Biochemist: A cysteine, set between a proline and a glycine in a loop, marks this site on the SprT-like domain-containing protein from Sphingobacteriales. The binder is a nanobody, numbered sequentially rather than by an antibody scheme.

The target: MRKQPAKMVKPANPKMDKTLKQKYKEDFAALTTLVNSFDPCGLIGSGAPPDEYDCLTHKLLSAVYNKKTLQELKDLVLHELTHHFAVLPDTATLEEPVKSRFYNNLNNLLAALENKFY

The starting nanobody: EVQLVESGGGLVQAGGSLRLFCAASGFTVSSYLMAWLRQAPGKRREWVALIYDDGSTRYADSVKDRFTISRDNAKNTVSLQMNSLKPEDTAIYFCARPQLMGNYLWGQGTQVTVSS

Structure prediction before any mutation:
Amino acid sequence: MRKQPAKMVKPANPKMDKTLKQKYKEDFAALTTLVNSFDPCGLIGSGAPPDEYDCLTHKLLSAVYNKKTLQELKDLVLHELTHHFAVLPDTATLEEPVKSRFYNNLNNLLAALENKFY
Amino acid sequence: EVQLVESGGGLVQAGGSLRLFCAASGFTVSSYLMAWLRQAPGKRREWVALIYDDGSTRYADSVKDRFTISRDNAKNTVSLQMNSLKPEDTAIYFCARPQLMGNYLWGQGTQVTVSS
Repeated sequence: MRKQPAKMVKPANPKMDKTLKQKYKEDFAALTTLVNSFDPCGLIGSGAPPDEYDCLTHKLLSAVYNKKTLQELKDLVLHELTHHFAVLPDTATLEEPVKSRFYNNLNNLLAALENKFY
Repeated sequence: EVQLVESGGGLVQAGGSLRLFCAASGFTVSSYLMAWLRQAPGKRREWVALIYDDGSTRYADSVKDRFTISRDNAKNTVSLQMNSLKPEDTAIYFCARPQLMGNYLWGQGTQVTVSS
């Protein structure tokens, strides 16, 4: 029984398929690496624990599983930086060179998400 | 016009306590992520504590249960209560407002020296 491959089957009972749970863990770990490399608030670079962005990572992974567009993923990141992390002022007020660096790094994150999950 | 000014540093005996204050002007501290960092001689600046706009807090493992970050919205200040101080806590302590891409708004720092 334990050697049989897991199936992509919706359970009749509330138990989650073991293969889906493992896929979630692997995807969450991969996305954590991408989000921590993005490090939009400089928290990881200043020594914060690696789970500091987990709220953002969780929301992005949920959006990926719900097949959101890259624009929707971008909007989600901007929303979280404005409202949860409170480090993004009104979107109209970013100044150079921070503005270009931020959007370049955000676009790199979105490209990596597309490559990995889409 | 946007400024952070730390105060409350000084010399204290090991096992003692000290309270640092950070006065903010030009913005409302309760609307932003705020942080304390420290830099010991010859070391990189390191993260100590965070307070989020919703009031939730995070701490470096080395200070957990000894240090408490808090804020006073009426005075527009952030504080760091430091208890059970050790010589290893000797550093310049900086109040900061984290900003995108690590371009933080910094105070000038306040010296804390813990003697044995």

How do they meet?

Structural biologist: The nanobody's CDR3 lies against the target's loop around C41 and a hydrophobic patch including V87, L88, L94 and F102. CDR2 faces the target's acidic D51 and E52, and framework W47 hydrogen-bonds to target S46, backbone to backbone. All structures and outcomes here are computed, with no experiment to confirm them.

Biochemist: Each step is compared with the parent, the best design so far. What does Y32I+Y52G do?

Structural biologist: It is a poorer predicted binder. In CDR1, I32 sits closer against target A86 than the tyrosine does. In CDR2, however, glycine gives up Y52's hydrogen bond to target E52 and its contact with target F85, probably the greater loss.

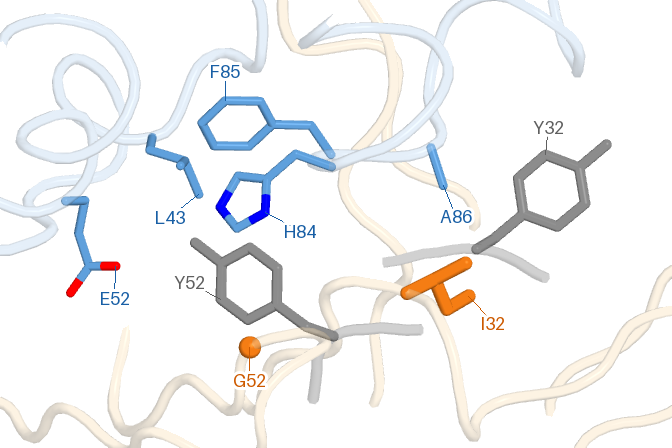
Y52G and Y32I near target E52, F85 and A86, with old side chains gray, new ones orange and target residues blue. Throughout, dashed lines are the polar contacts of just the one model drawn; the description keeps to bonds found in a majority of the models.

Biochemist: And Y32S+Y52T?

Structural biologist: This underperforms in silico. S32 only grazes target A86, as before, while T52 brushes target H84 and seems too short to replace the tyrosine. Binder Y104 gains a hydrogen bond to target S46, but W47 loses its own.

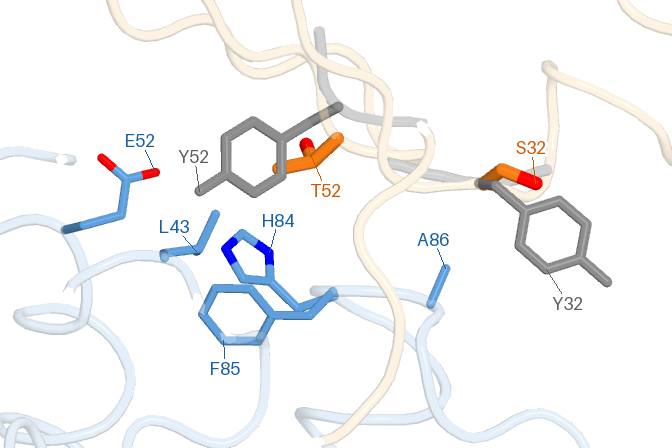
Y52T and Y32S beside target E52, H84, F85 and A86.

Biochemist: What about L100Y+M101S+G102M in CDR3?

Structural biologist: A far poorer predicted binder, with no reliable placement on the target. In the parent, L100 fills the hydrophobic patch and M101 rests against target F102 and N105. Disturbing both could be costly, though G102M may contribute too.

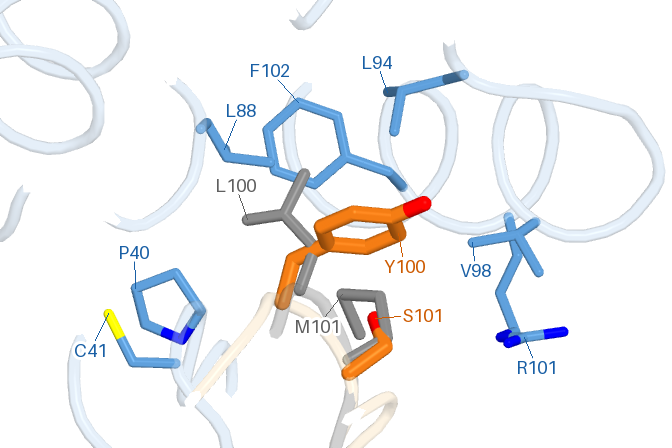
L100Y and M101S among target P40, L88, L94 and F102.

Biochemist: How does Y52W+G102L fare?

Structural biologist: It underperforms badly in silico, and the binding position becomes uncertain. Tryptophan lacks the hydroxyl that Y52 can offer target E52, and leucine adds bulk where a flexible glycine skims target C41 and G42. Either could be responsible.

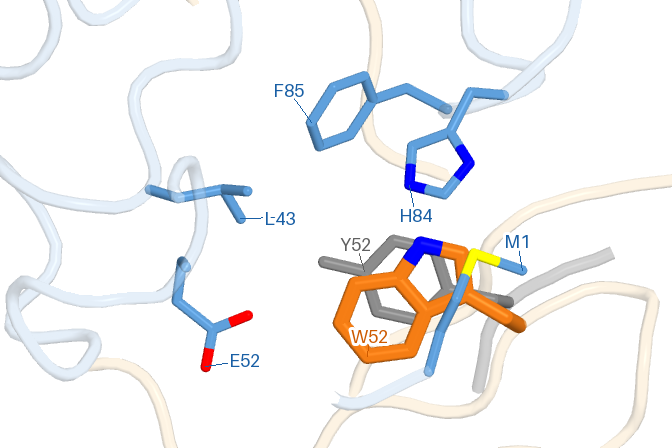
Y52W near target L43, E52, H84 and F85.

Biochemist: What happens with R58N+Q99Y?

Structural biologist: The result is a poorer predicted binder. In CDR2, R58 forms salt bridges with target D51 and E52, whereas neutral asparagine hydrogen-bonds only to E52. Y99 in CDR3 reaches more of the target than glutamine, but only glancingly. The lost charge pairing is the likelier cause.

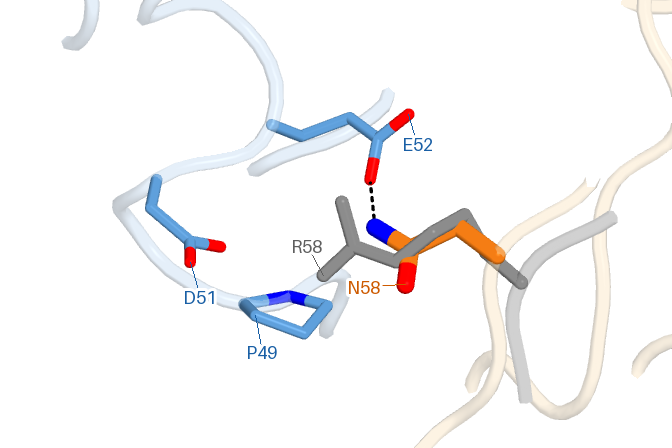
R58N facing target P49, D51 and E52.

Biochemist: And L33F+Y52N?

Structural biologist: That is a much poorer predicted binder, without a dependable pose. The parent's L33, in CDR1, nestles against target L43 and V87, where a rigid ring may fit badly. Asparagine also removes the reach and aromatic surface of Y52.

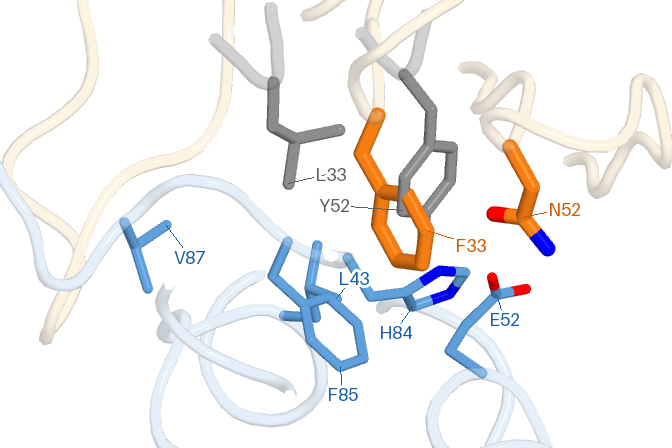
L33F and Y52N near target L43, E52, F85 and V87.

Biochemist: What comes of D53R+L100F+G102R?

Structural biologist: It underperforms in silico, which the new contacts don't readily explain. F100 extends across the patch to target P89 and V98 and adds a backbone hydrogen bond to target V87. R53 in CDR2 trades contact with target A86 for a hydrogen bond to the target's H83 backbone. R102 finds little to hold, and binder N103 leaves target V98.

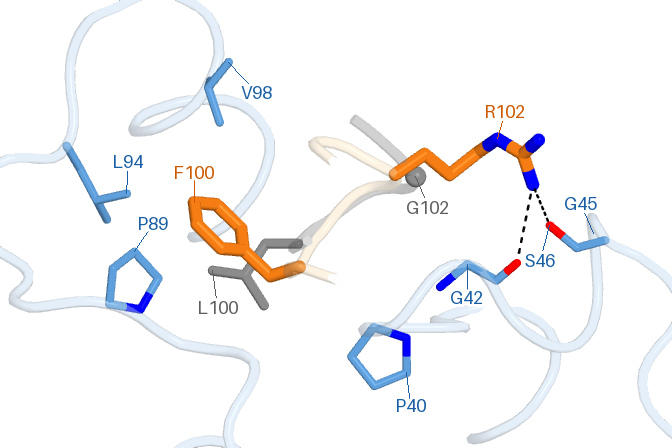
L100F and G102R with target G42, G45, P89, L94 and V98.

Biochemist: How about Y32I+P98W+Q99F?

Structural biologist: In silico it underperforms severely and yields no trustworthy complex. The binder's P98 and Q99 lightly touch target C41 and V87 in the parent. Two large rings may overcrowd that part of CDR3, though their effect can't be separated from Y32I.

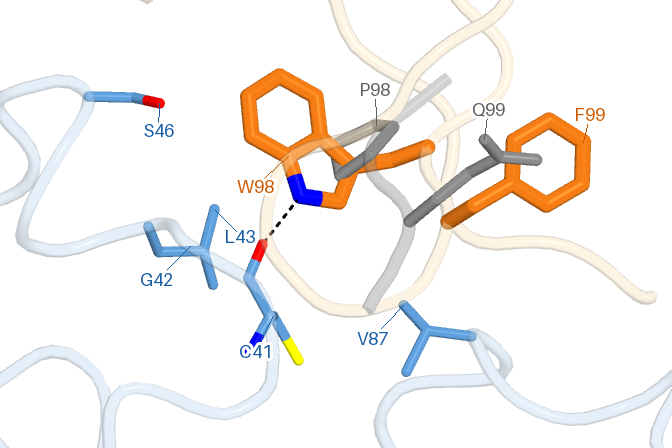
P98W and Q99F beside target C41, L43 and V87.

Biochemist: And Y32I+M101L?

Structural biologist: A poorer predicted binder. I32 again leans on target A86. L101 keeps the backbone hydrogen bond to target P40 and the contact with target F102, but swaps the target's N105 for its V98 and R101, while binder N103 loses target V98. Unbranched methionine may fit better, though Y32I could also be the cause.

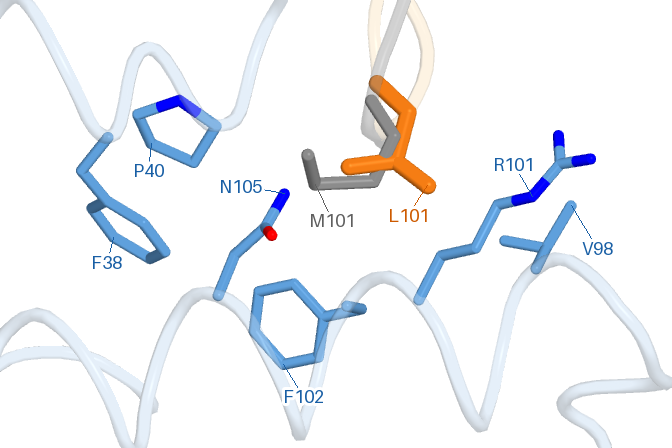
M101L among target P40, V98, R101, F102 and N105.

Biochemist: What does R58G+Y104F give?

Structural biologist: A far poorer predicted binder, whose position can't be trusted. Glycine can't make the salt bridges, and phenylalanine lacks the hydroxyl with which Y104, in CDR3, can bond to the backbone of target C41 and G42. Polar anchors presumably go from both regions at once.

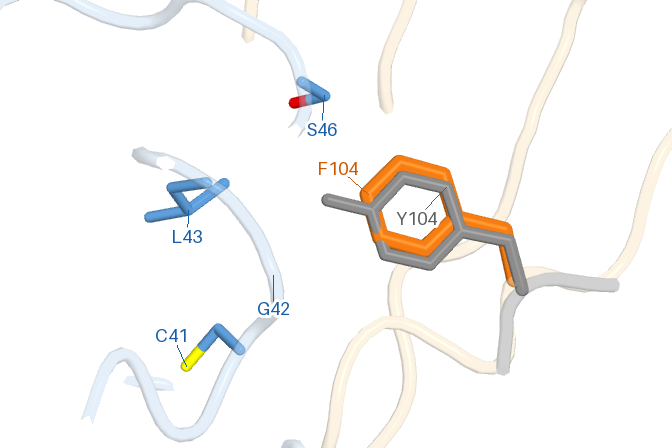
Y104F near target C41, G42, L43 and S46.

Biochemist: What about Y32F+Y52K?

Structural biologist: The pair underperforms in silico. F32 still just brushes target A86. K52 makes a salt bridge with target E52 and a hydrogen bond to target H84, but the contact with target F85 goes, and binder L50 comes away from E52. Charge apparently doesn't make up for the ring's packing.

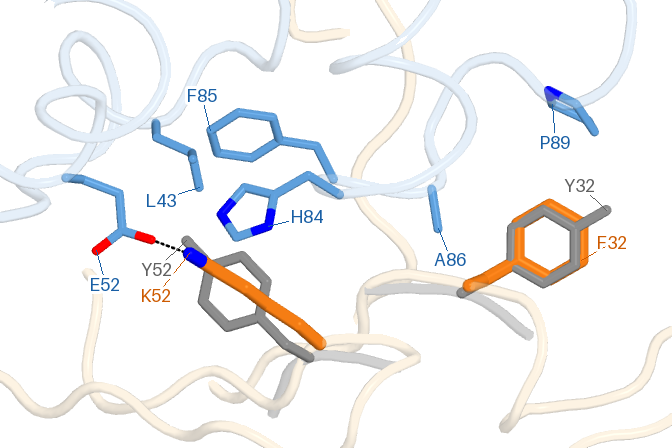
Y52K and Y32F with target E52, H84, F85 and A86.

Biochemist: And R58H+G102K?

Structural biologist: It is a much poorer predicted binder, with no convincing pose. Histidine is shorter than arginine and mostly neutral, an unlikely partner for both target D51 and E52. Lysine may also crowd the target loop that binder G102 skims.

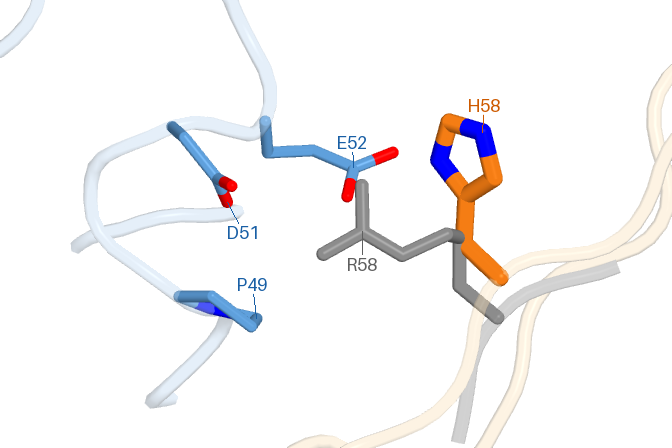
R58H opposite target P49, D51 and E52.

Biochemist: How does L33V+Y52F do?

Structural biologist: It underperforms heavily in silico, and where it sits is unresolved. Both changes are conservative, yet valine shortens the reach toward target L43 and V87, and phenylalanine can't hydrogen-bond to target E52.

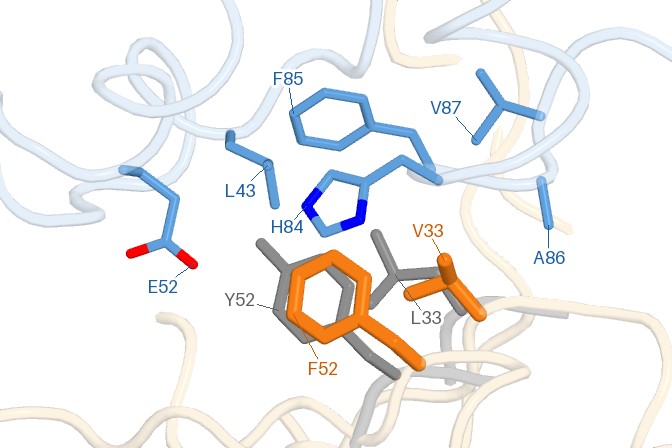
Y52F and L33V near target L43, E52, F85 and V87.

Biochemist: What about Y52M+R58Y?

Structural biologist: A far poorer predicted binder, again lacking a credible placement. Methionine gives up the hydroxyl and tyrosine the positive charge, which plausibly undoes CDR2's hold on target D51 and E52.

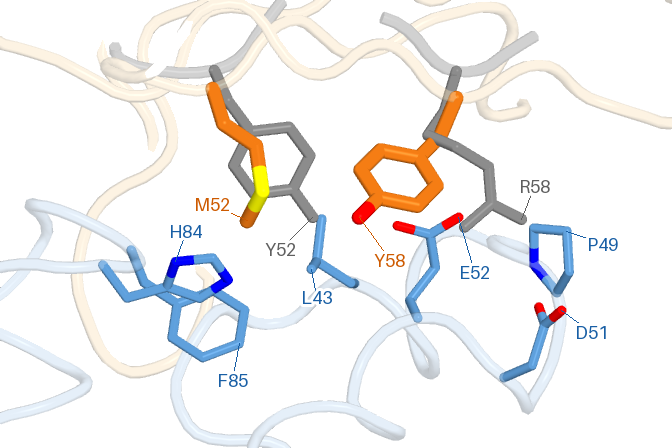
Y52M and R58Y around target D51, E52 and F85.

Biochemist: And S31D+N103D+Y104W?

Structural biologist: This outperforms the parent in silico and replaces it. W104 keeps the hydrogen bond to the target's C41 backbone and loses the one to G42, but lays its larger ring against target G42, L43 and S46. D31 in CDR1 still grazes target A86, and D103 still rests on target V98. Tryptophan, combining a donor with a broad surface, is the likeliest contributor, though it isn't tried alone.

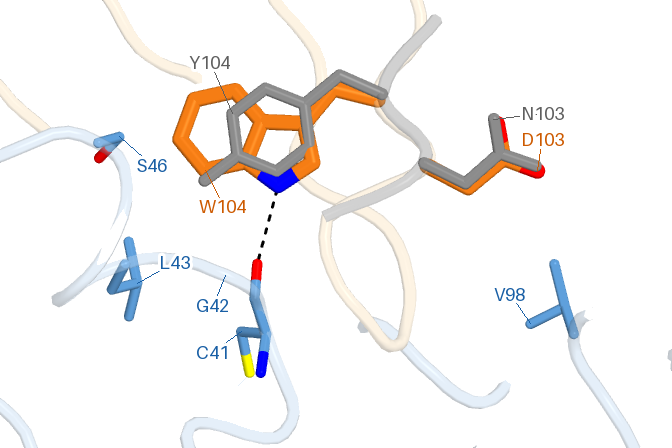
Y104W and N103D with target C41, G42, L43, S46 and V98.

Biochemist: From that parent, what does Y32K+D53A do?

Structural biologist: It is a better predicted binder and is carried forward. Y32, which in this parent lies against target P89, becomes a lysine that only skims target A86. A53 gives up the aspartate's contact with A86, while binder L100 gains target V98. These contacts explain little, but less negative charge may suit a site bearing acidic residues.

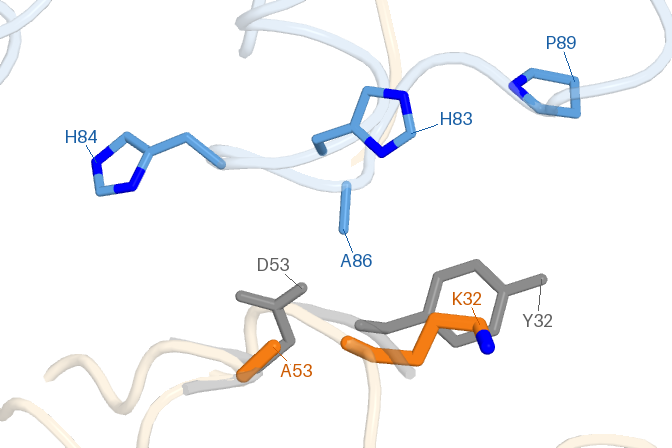
D53A and Y32K near target H83, H84, A86 and P89.

Biochemist: What about A53K+P98V on top of that?

Structural biologist: It outperforms in silico and becomes the parent. Where proline only brushes target C41 and V87, the binder's V98 fits snugly against both and against target L43. K53 comes lightly alongside target H83 and A86. A compact hydrophobic group filling spare room probably helps, though lysine may share the credit.

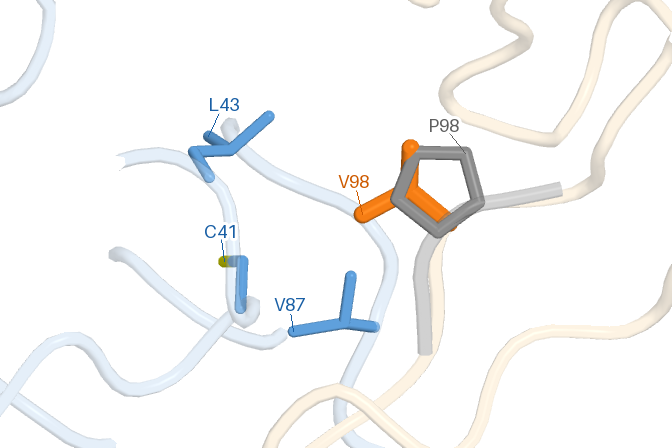
P98V against target C41, L43 and V87.

Biochemist: And L33Q+L50I+Y52F?

Structural biologist: That is a far poorer predicted binder. Q33 keeps leucine's contact with target F85 and adds a hydrogen bond to its backbone. But I50 in CDR2 loses target E52 and scarcely reaches target L43, while F52 loses the hydrogen bond to E52 and the packing against target H84 and F85. The loosening of CDR2 seems to dominate.

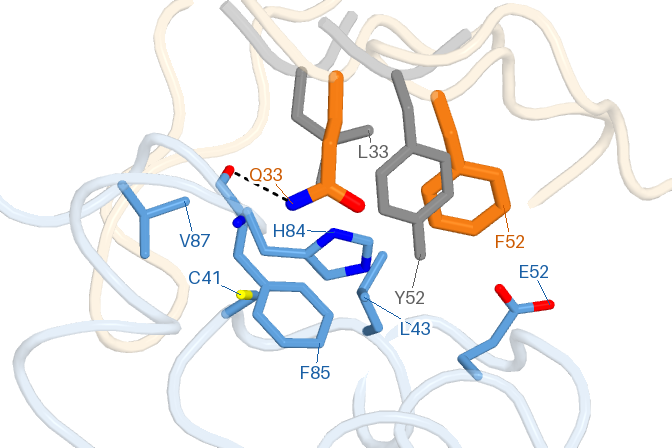
L33Q and Y52F near target L43, E52, H84 and F85.

Biochemist: Which design comes out best overall?

Structural biologist: The one carrying S31D+Y32K+D53K+P98V+N103D+Y104W. It is a far better predicted binder than the start, with a confidently modelled interface.

Its sequence: EVQLVESGGGLVQAGGSLRLFCAASGFTVSDKLMAWLRQAPGKRREWVALIYKDGSTRYADSVKDRFTISRDNAKNTVSLQMNSLKPEDTAIYFCARVQLMGDWLWGQGTQVTVSS

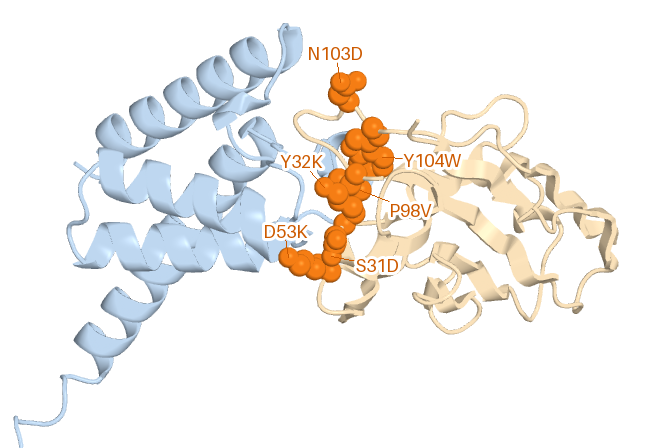
The whole final complex, with the target pale blue, the binder pale orange and side chains that differ from the start as orange spheres.

Biochemist: So what does this target want from a binder?

Structural biologist: The predictions favor a CDR2 matched to the target's acidic pair: arginine at 58 for D51 and E52, and tyrosine at 52, with its hydroxyl toward E52 and its ring against H84 and F85. Binder L33, L50 and W47 supply the surrounding packing.

In CDR3 they favor a compact hydrophobic residue at 98, leucine at 100 for the patch around target L88 and L94, and methionine at 101 against target P40 and F102. Position 104 suits a large ring that can hydrogen-bond to the target's C41 backbone. Binder positions 31, 32 and 53 are peripheral and accept charged side chains.

The predictions argue against replacing binder Y52, R58 or L33, enlarging G102, or putting large rings at both 98 and 99. Every step doing so underperforms in silico, although changes always come in groups, so each single preference remains an inference.